Client: My target is an outer membrane beta-barrel protein from Phocaeicola: MKTKLFFFTSLLLLSIATATAQTKEKGFFVEMNGGYGEVKTAFVSSTVENPLLFHLGYARYAVLTPSIGYQINRHWAAGFKIQFESIMEDEKRTTYTPYMRYNFLHPVKFNIFMDMQVSAIRHLGKNDVEGGINPGASYALNNHFSILLKYLFIGFNGEDRKSGAMIKSKNFIIDANWRRLQLGLQYIF

My starting binder is this nanobody: QVQLQESGGGLVQAGGSLRLSCTTSGFTFSTAFISWFRQAPGEEREFVGAIKRRGSSTYYADSVKGRFTISRDNAKNTFYLQMNSLKTEDTAVYYCAAVEVRFRGGTLLFVPLYWGQGTQVTVSS

A model of the two together, with the target as the first chain:
């Protein structure tokens, strides 16, 4: 543990030292993030709080998330992202997400940030909402391109508040499912 | 709004066959499956099988695999459960349900949100 901590802290400090000239304080940017894989799937057999699950198998999952944003100052940006999800080949979901981003390590080549966001999840018959924080990290390749990694969601999900589904109206979540993991590129104009 | 109505239940002898129908309307884009469940007296609802709303993929519980077949008629907005080689333990109220995808606490779930009224199937020995 001590050796791993020393190595990790040394890499972090070196990254901070090398990143001083990478980012503009203001300007537009675009991002493209995505992910894919297979997920376990299950049917819920009950409407009680502790539902029984019938394992069904695996389904293909893919997501693509274009975004546009504006860096307001060295820490804050505002933007809008649209998430396109494909589940089981031909099931599609679209999520619309305005966000505010706080960059913790600006102007550093390696950045840690969080998106404070509200999302409208579109499906026929209803719009569900969620709101919370989506953390991420970036590594600047040059003055224009960065590699992005986004993961986790911490907040509230109201997806079945109206439907009377098995889950109560209180929906605080910490979502660490792998499908929240997205890799991508950012271009800064 | 999603509406579902089952029909075709009744009394049948063991070894016999029966076809249930589920007439549907008002599907949402998030409806992923039409599924069949059953509930015997004093028991919880049990998954029987499902068909994707789009496409032709079907899924069955082990207890009915090889005996039950799910199909559909898109022109009539109707889904069928063909039950063959019926056994007395197949006696239950059969429900069809519209199943939506939900994102919950890091889990991808298929949740039967809209149910029909149910139809009784009784298998006599």
């Amino acid at each position: 543990m001590k050796t791993k901590l020393f190595f990790f802290t040394s890499l972090l400090l070196l990254s901070i030292a090398t990143a001083t000239a990478q980012t503009k304080e203001k300007g537009f940017f675009v991002e493209m993030n995505g992910g894919y894989g297979e997920v376990k799937t299950a049917f819920v057999s009950s409407t009680v709080e502790n539902p029984l699950l019938f394992h069904l198998g695996y389904a293909r999952y893919a997501v693509l998330t274009p975004s546009i944003g504006y860096q307001i100052n060295r820490h804050w940006a505002a933007g809008f992202k649209i998430q396109f999800e494909s589940i089981m080949e031909d099931e599609k979901r679209t999520t619309y997400t305005p966000y505010m981003r706080y960059n913790f390590l600006h102007p550093v080549k390696f950045n840690i940030f969080m998106d404070m966001q509200v999302s409208a999840i579109r499906h026929l018959g209803k719009n569900d909402v969620e709101g919370g924080i989506n953390p991420g990290a970036s590594y600047a390749l040059n003055n224009h391109f960065s590699i992005l990694l986004k993961y986790l969601f911490i907040g509230f999900n109201g997806e079945d508040r109206k439907s009377g589904a098995m889950i109560k109206s209180k929906n605080f979540i910490i979502d660490a499912n792998w499908r929240r993991l997205q890799l991508g590129l950012q271009y800064i104009f | 709004q999603v509406q579902l109505q089952e029909s075709g239940g009744g009394l049948v002898q063991a070894g016999g066959s029966l076809r249930l129908s589920c007439t549907t309307s008002g599907f949402t884009f998030s409806t992923a499956f039409i599924s069949w469940f059953r509930q015997a007296p004093g028991e919880e609802r049990e998954f029987v099988g499902a068909i994707k709303r789009r496409g032709s993929s079907t899924y069955y519980a082990d207890s009915v695999k090889g005996r039950f077949t799910i199909s559909r008629d898109n022109a009539k907005n109707t889904f069928y459960l063909q039950m063959n080689s019926l056994k007395t333990e197949d006696t239950a109220v059969y429900y069809c349900a519209a199943v939506e995808v939900r994102f919950r606490g890091g889990t991808l779930l298929f949740v039967p949100l809209y149910w029909g009224q149910g139809t009784q199937v009784t298998v006599s020995s």

Where do they meet?

Consultant: The site centres on the target strand from Val39 to Val44. The binder's CDR3 loop pairs with it through the backbone of Phe110, while binder residues including Phe33, Phe47 and Val99 surround target Phe43. Nearby, binder Phe103 lies against target Ile87, Arg93 and Arg179. Numbering is sequential along each chain, with no antibody scheme. All structures and outcomes here are computed predictions, not measurements.

Client: Is complex formation favoured or disfavoured by glutamate in place of Arg102 and valine in place of Phe110?

Consultant: Disfavoured, by prediction. In the parent, meaning the best design so far, Arg102 forms a salt bridge with target Glu159, and Phe110 rests on target Thr41, Phe43, Leu56 and Met88. Charge reversal and loss of the ring could both hurt, but the mutant cannot be placed reliably enough to tell.

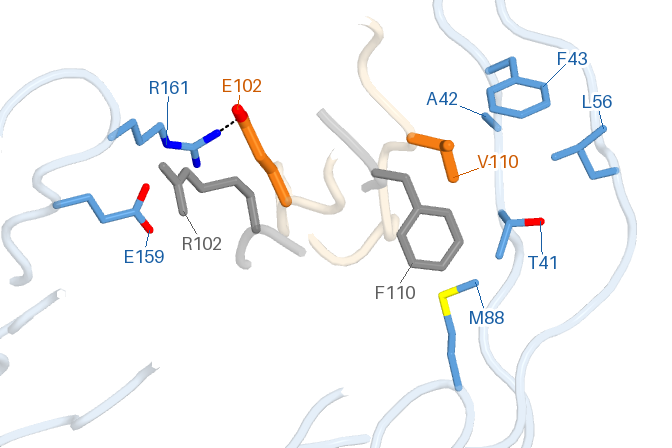
Valine in place of Phe110 and glutamate in place of Arg102, with old side chains gray, new ones orange and target residues, including Phe43 and Glu159, blue. Here and below, any dashes link polar atoms that lie close in one sampled model; the text counts only contacts that most of the models share.

Client: Judge proline in place of Val101: does binding drop?

Consultant: No, predicted binding climbs, and this becomes the parent. Valine grazes target Glu159, and proline only grazes target Glu91. Binder Phe103 gains target Val39, while binder Arg104 loses its packing against target Asp160. Proline restricts the backbone, so it may help by shaping the loop.

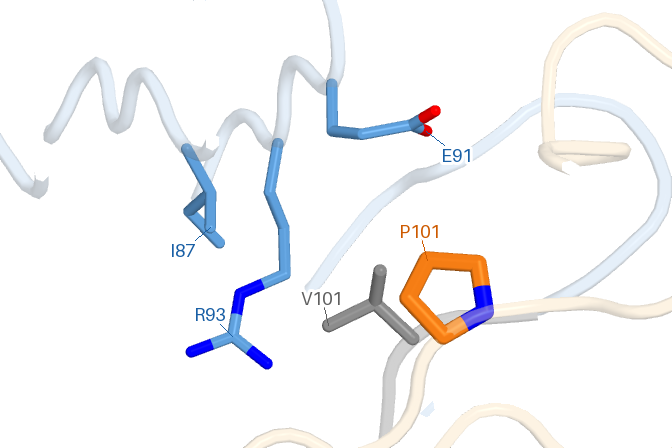
Proline in place of Val101, with target Ile87, Glu91 and Arg93.

Client: Do isoleucine in place of Leu108 and threonine in place of Leu113 disrupt association?

Consultant: Yes, modelled association is disrupted. Isoleucine keeps the backbone bonds to target Lys40 and Ala42 and adds contact with target Val39 and Ile87. However, the smaller threonine gives up leucine's packing against target Lys162, and binder Phe103 loses target Val39. Either mutation could be responsible.

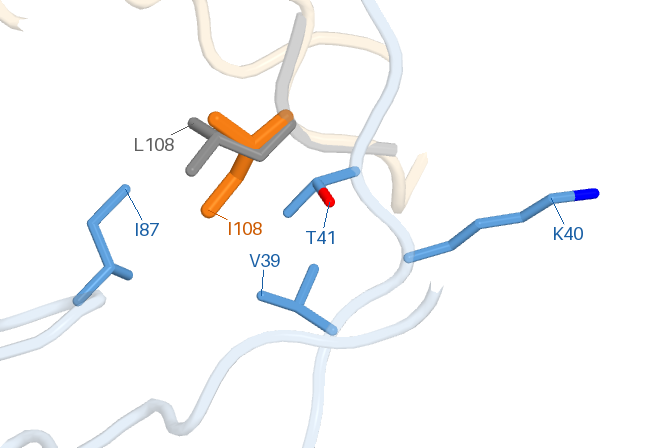
Isoleucine in place of Leu108, with target Val39, Thr41 and Ile87.

Client: How does complex formation fare with methionine in place of Ser30 and valine in place of Phe103?

Consultant: It is predicted to be disfavoured. Methionine settles against target Leu124 and Lys126, where serine makes little contact. But Phe103 fills a pocket of target Val39, Tyr61, Ile87, Arg93 and Arg179, which valine scarcely reaches. That loss plausibly outweighs the gain.

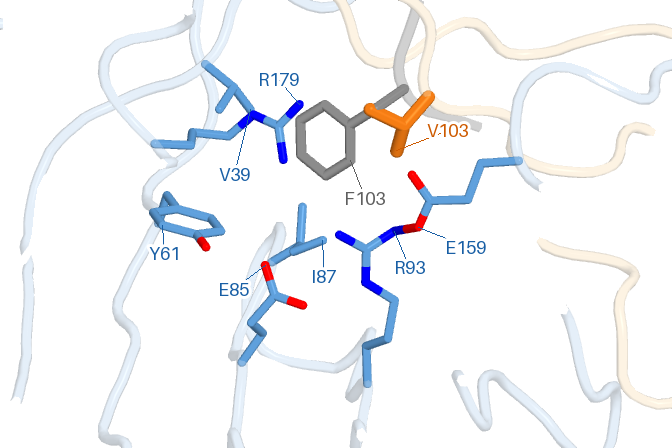
Valine in place of Phe103, with target Tyr61, Ile87, Arg93 and Arg179.

Client: Does binding drop with serine in place of Arg104?

Consultant: No, computed binding holds about steady, and the parent stays. Arginine leans on target Ile167, whereas serine just brushes target Met166, suggesting that the long, charged side chain contributes little here.

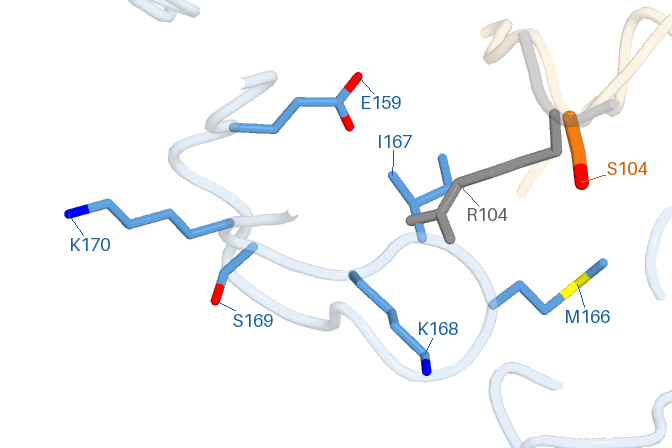
Serine in place of Arg104, with target Met166 and Ile167.

Client: Do arginine in place of Ser57 and tyrosine in place of Glu100 disrupt association?

Consultant: No, association is predicted to be promoted, and both carry forward. Neither residue at binder position 57 has a lasting target contact. Glu100 skims target Lys126 and Lys162, and tyrosine skims only the former. The contacts don't explain the gain.

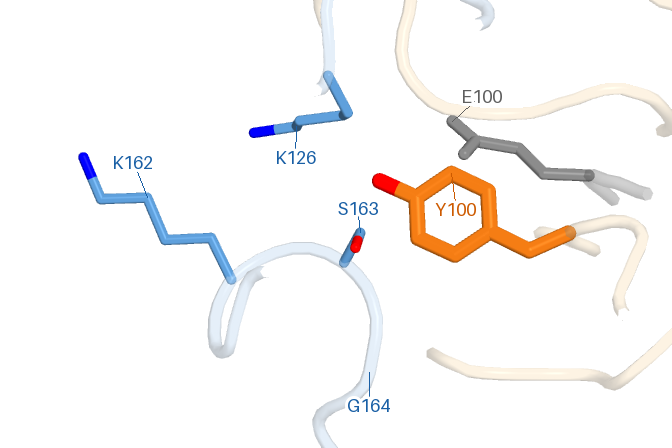
Tyrosine in place of Glu100, with target Lys126 and Lys162.

Client: Is complex formation favoured by glutamine in place of Tyr100 and glycine in place of Phe103?

Consultant: No, it is strongly disfavoured in the prediction. Glutamine loses a faint contact with target Lys126. Glycine vacates the phenylalanine's pocket, keeping only a light touch on target Arg93, and may loosen the loop. That seems the likelier cause, though the mutations come together.

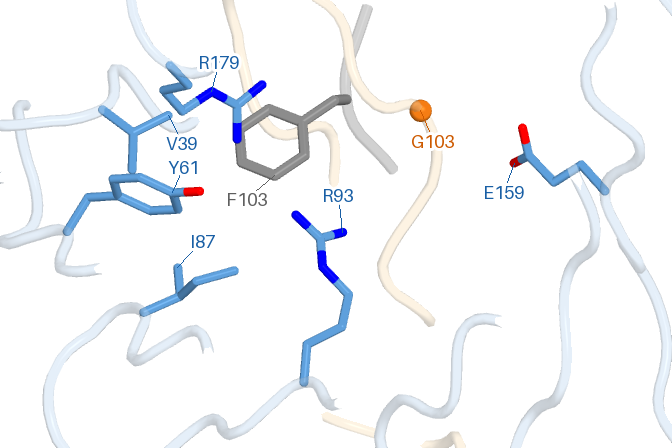
Glycine in place of Phe103, with target Tyr61, Ile87, Arg93 and Arg179.

Client: Judge glutamate in place of Tyr100 with glutamine in place of Pro112: does binding drop?

Consultant: Yes, predicted binding drops. Glutamate turns tyrosine's light contact with target Lys126 into a salt bridge. Glutamine trades proline's packing against target Met166 for a hydrogen bond to the backbone of target Val44. These polar bonds may not repay the lost packing and the cost of shedding water.

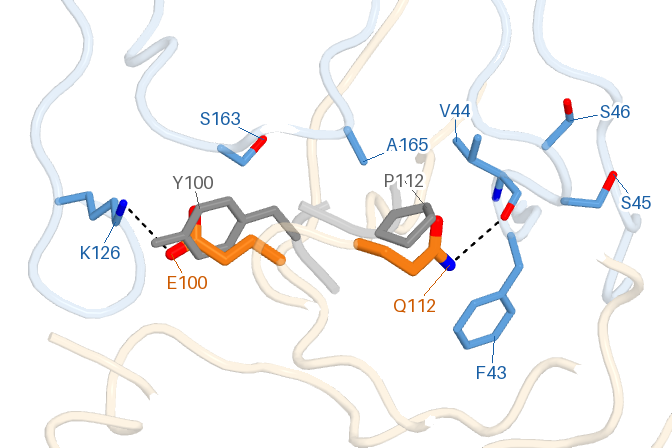
Glutamine in place of Pro112 and glutamate in place of Tyr100, with target Val44 and Lys126.

Client: Does arginine in place of Tyr100 disrupt association?

Consultant: No, modelled association is essentially unaffected, so tyrosine stays. Arginine reaches target His123 and forms salt bridges with target Asp128 and Glu159, while binder Phe103 loses target Ile87. New charge pairs need not bring a net gain.

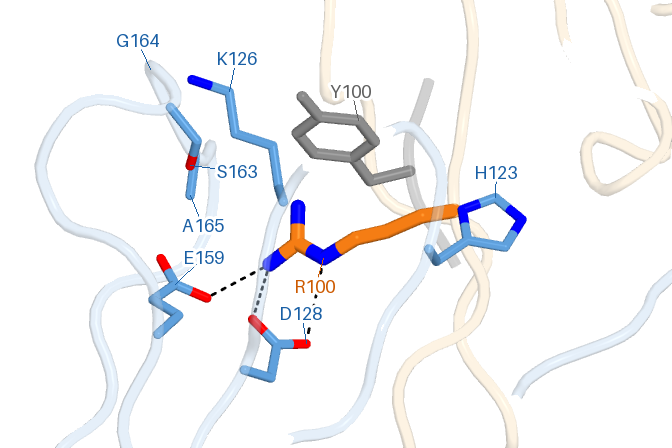
Arginine in place of Tyr100, with target His123, Asp128 and Glu159.

Client: Is complex formation favoured or disfavoured by tyrosine in place of both Arg102 and Phe110?

Consultant: Favoured, by prediction, and this becomes the parent. Tyr110 preserves phenylalanine's packing and backbone bonds and adds a hydrogen bond to target Glu91. Tyr102 gives up the salt bridge with target Glu159 for glancing contacts, while binder Tyr100 and Pro101 settle against target Lys126 and Leu124, respectively. The hydroxyl of Tyr110 is an attractive explanation, but its effect isn't isolated.

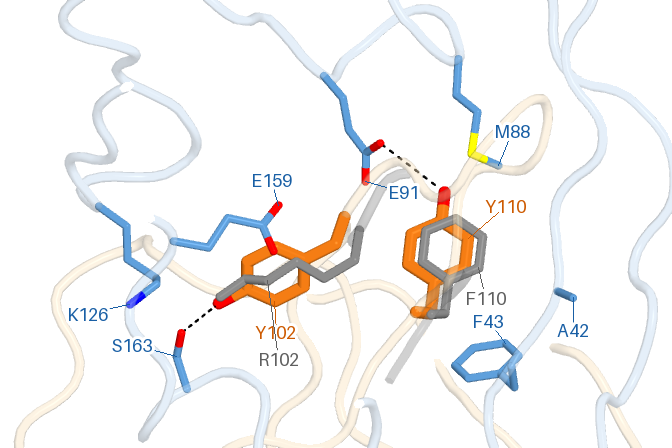
Tyrosine in place of Phe110 and Arg102, with target Phe43, Glu91 and Glu159.

Client: Does binding drop with isoleucine in place of Val99 and valine in place of Leu108?

Consultant: Yes, it is expected to drop. Binder position 99 meets target Phe43 either way. Val108 keeps its backbone bonds but shifts its packing from target Thr41 to Val39 and Ile87, and binder Phe103 loses target Val39. Isoleucine at 108 behaves similarly, so branching near the backbone may disturb the neighbouring pocket, though neither mutation appears alone.

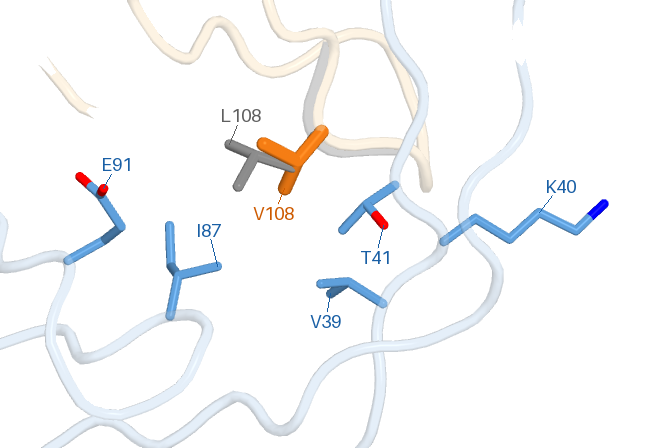
Valine in place of Leu108, with target Val39, Thr41 and Ile87.

Client: Do tyrosine in place of Ser30 and glutamine in place of Gly106 disrupt association?

Consultant: Yes, computed association is disrupted. Faint contacts become firmer, with tyrosine against target Leu124 and glutamine hydrogen-bonded to target Asn177, so contacts don't account for it. Perhaps the loop needs glycine's backbone freedom.

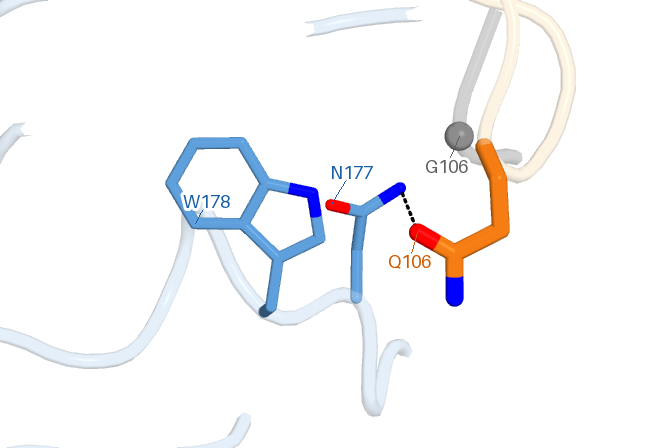
Glutamine in place of Gly106, with target Asn177 and Trp178.

Client: How does complex formation fare with tyrosine in place of Phe103 and methionine in place of Leu109?

Consultant: It is predicted to be strongly disfavoured. Tyrosine stays in the pocket but loses target Val39; methionine keeps target Val44 and Leu53 but loses Ile167. A hydroxyl may fit that pocket poorly, although these modest changes hardly explain so large a fall.

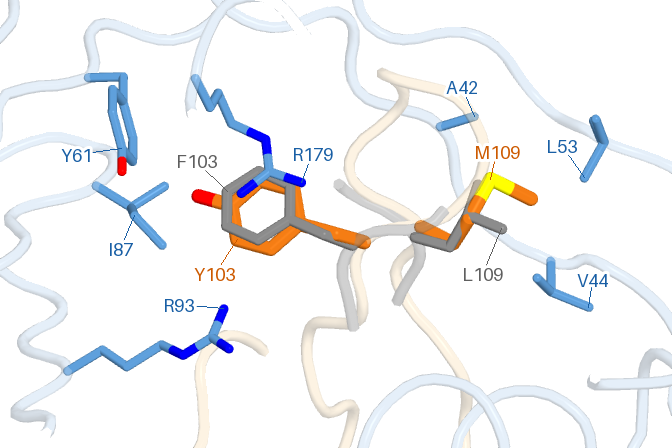
Tyrosine in place of Phe103 and methionine in place of Leu109, with target Val44, Leu53, Tyr61 and Ile87.

Client: Judge serine in place of Gly106 with tryptophan in place of Tyr110: does binding drop?

Consultant: Yes, modelled binding drops. Serine, like glycine, only skims target Lys40 and Asn177. Tryptophan retains the backbone pairing but loses target Leu56 and the hydrogen bond to target Glu91. Either mutation might contribute.

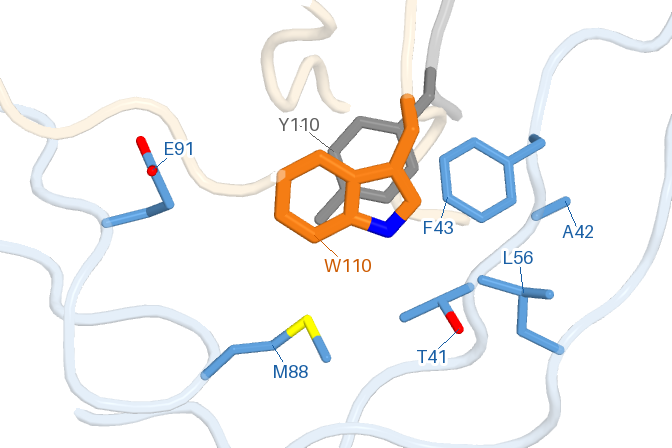
Tryptophan in place of Tyr110, with target Phe43, Leu56 and Glu91.

Client: Does tryptophan in place of Tyr110 disrupt association on its own?

Consultant: Yes, predicted association is disrupted even with Gly106 intact. The larger ring lies against target Ala42, Phe43 and Met88 but loses Thr41, Leu56 and the Glu91 bond. Tyrosine's shape and hydroxyl appear to suit this spot better than extra bulk does.

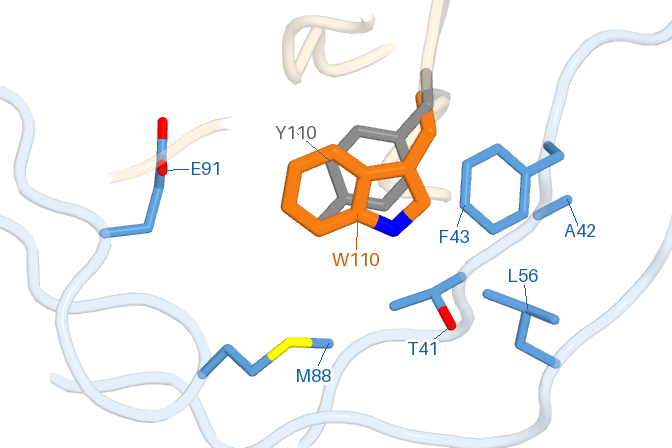
Tryptophan in place of Tyr110, with target Thr41, Leu56, Met88 and Glu91.

Client: Is complex formation favoured or disfavoured by methionine in place of Phe103 and proline in place of Leu108?

Consultant: Strongly disfavoured, by prediction, and the binder shifts position. Proline has no amide hydrogen to donate, and leucine's backbone bonds to target Lys40 and Ala42 disappear. Methionine meets target Arg93 and Glu159, leaving most of the pocket. Broken strand pairing and lost ring packing probably both matter.

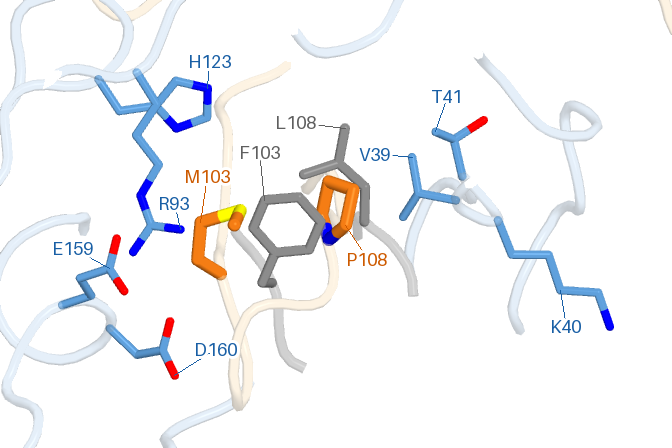
Methionine in place of Phe103 and proline in place of Leu108, with target Lys40, Arg93 and Glu159.

Client: Does binding drop with tryptophan in place of Ser35?

Consultant: Yes, computed binding drops sharply. Serine just grazes target Phe43, while tryptophan presses against it and target Leu56. Binder Phe33, Phe37 and Phe47 then lose target Phe43, Ser45 and Phe54, respectively. Despite some new contacts, the bulky ring seems to crowd an already filled cluster.

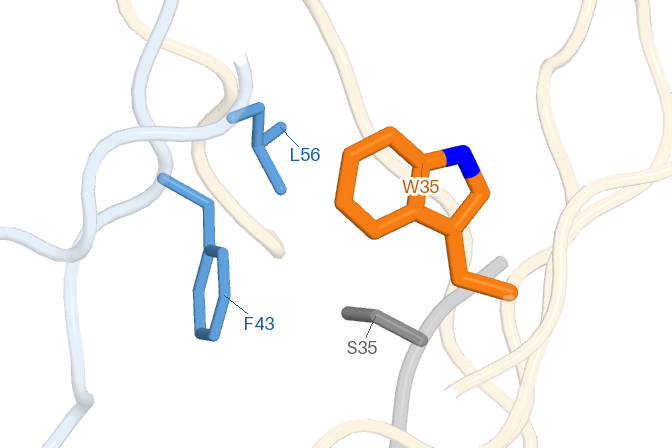
Tryptophan in place of Ser35, with target Phe43 and Leu56.

Client: Does lysine in place of both Gly106 and Leu109 disrupt association?

Consultant: Yes, severely, according to the prediction. Lys109 occupies leucine's patch of target Val44, Leu53 and Ile167, putting a charge among hydrophobic groups. Lys106 makes only light contacts, as glycine does, but now approaches the positive target Arg179. Either placement could be costly.

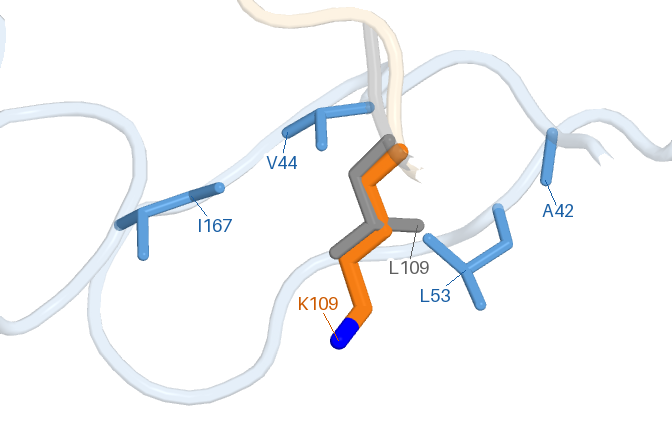
Lysine in place of Leu109, with target Val44, Leu53 and Ile167.

Client: Which design ranks best overall?

Consultant: The one with arginine in place of Ser57, proline in place of Val101, and tyrosine in place of Glu100, Arg102 and Phe110. It is predicted to bind far better than the start, with moderate confidence in its interface. Its sequence is: QVQLQESGGGLVQAGGSLRLSCTTSGFTFSTAFISWFRQAPGEEREFVGAIKRRGSRTYYADSVKGRFTISRDNAKNTFYLQMNSLKTEDTAVYYCAAVYPYFRGGTLLYVPLYWGQGTQVTVSS

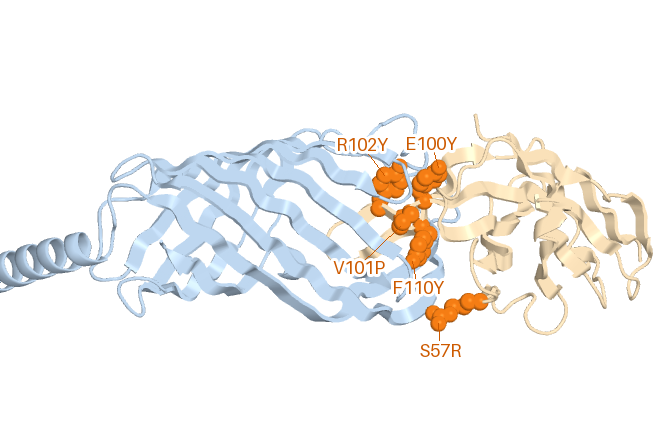
The whole final complex, with the target pale blue, the binder pale orange and side chains that differ from the start as orange spheres.

Client: What does this target want from a binder?

Consultant: The predictions favour a CDR3 whose backbone at positions 108 and 110 pairs with target Lys40, Ala42 and Val44. On the binder, they favour leucine at 108, leucine at 109 for the hydrophobic patch, and tyrosine at 110 to cover target Phe43 and reach target Glu91. Phenylalanine at 103 suits the pocket around target Ile87, while proline at 101 and glycine at 106 may support the loop's shape. The evidence at 103, 106, 108 and 109 comes only from paired mutations. Binder positions 100 and 104 tolerate some variety.

The predictions argue against bulk at binder position 35, where the surrounding side chains already enclose target Phe43. They also discourage tryptophan at 110, replacing the ring at 103, proline or beta-branching at 108, and lysines at 106 and 109. Extra contacts around the rim are not expected to make up for disturbing that core.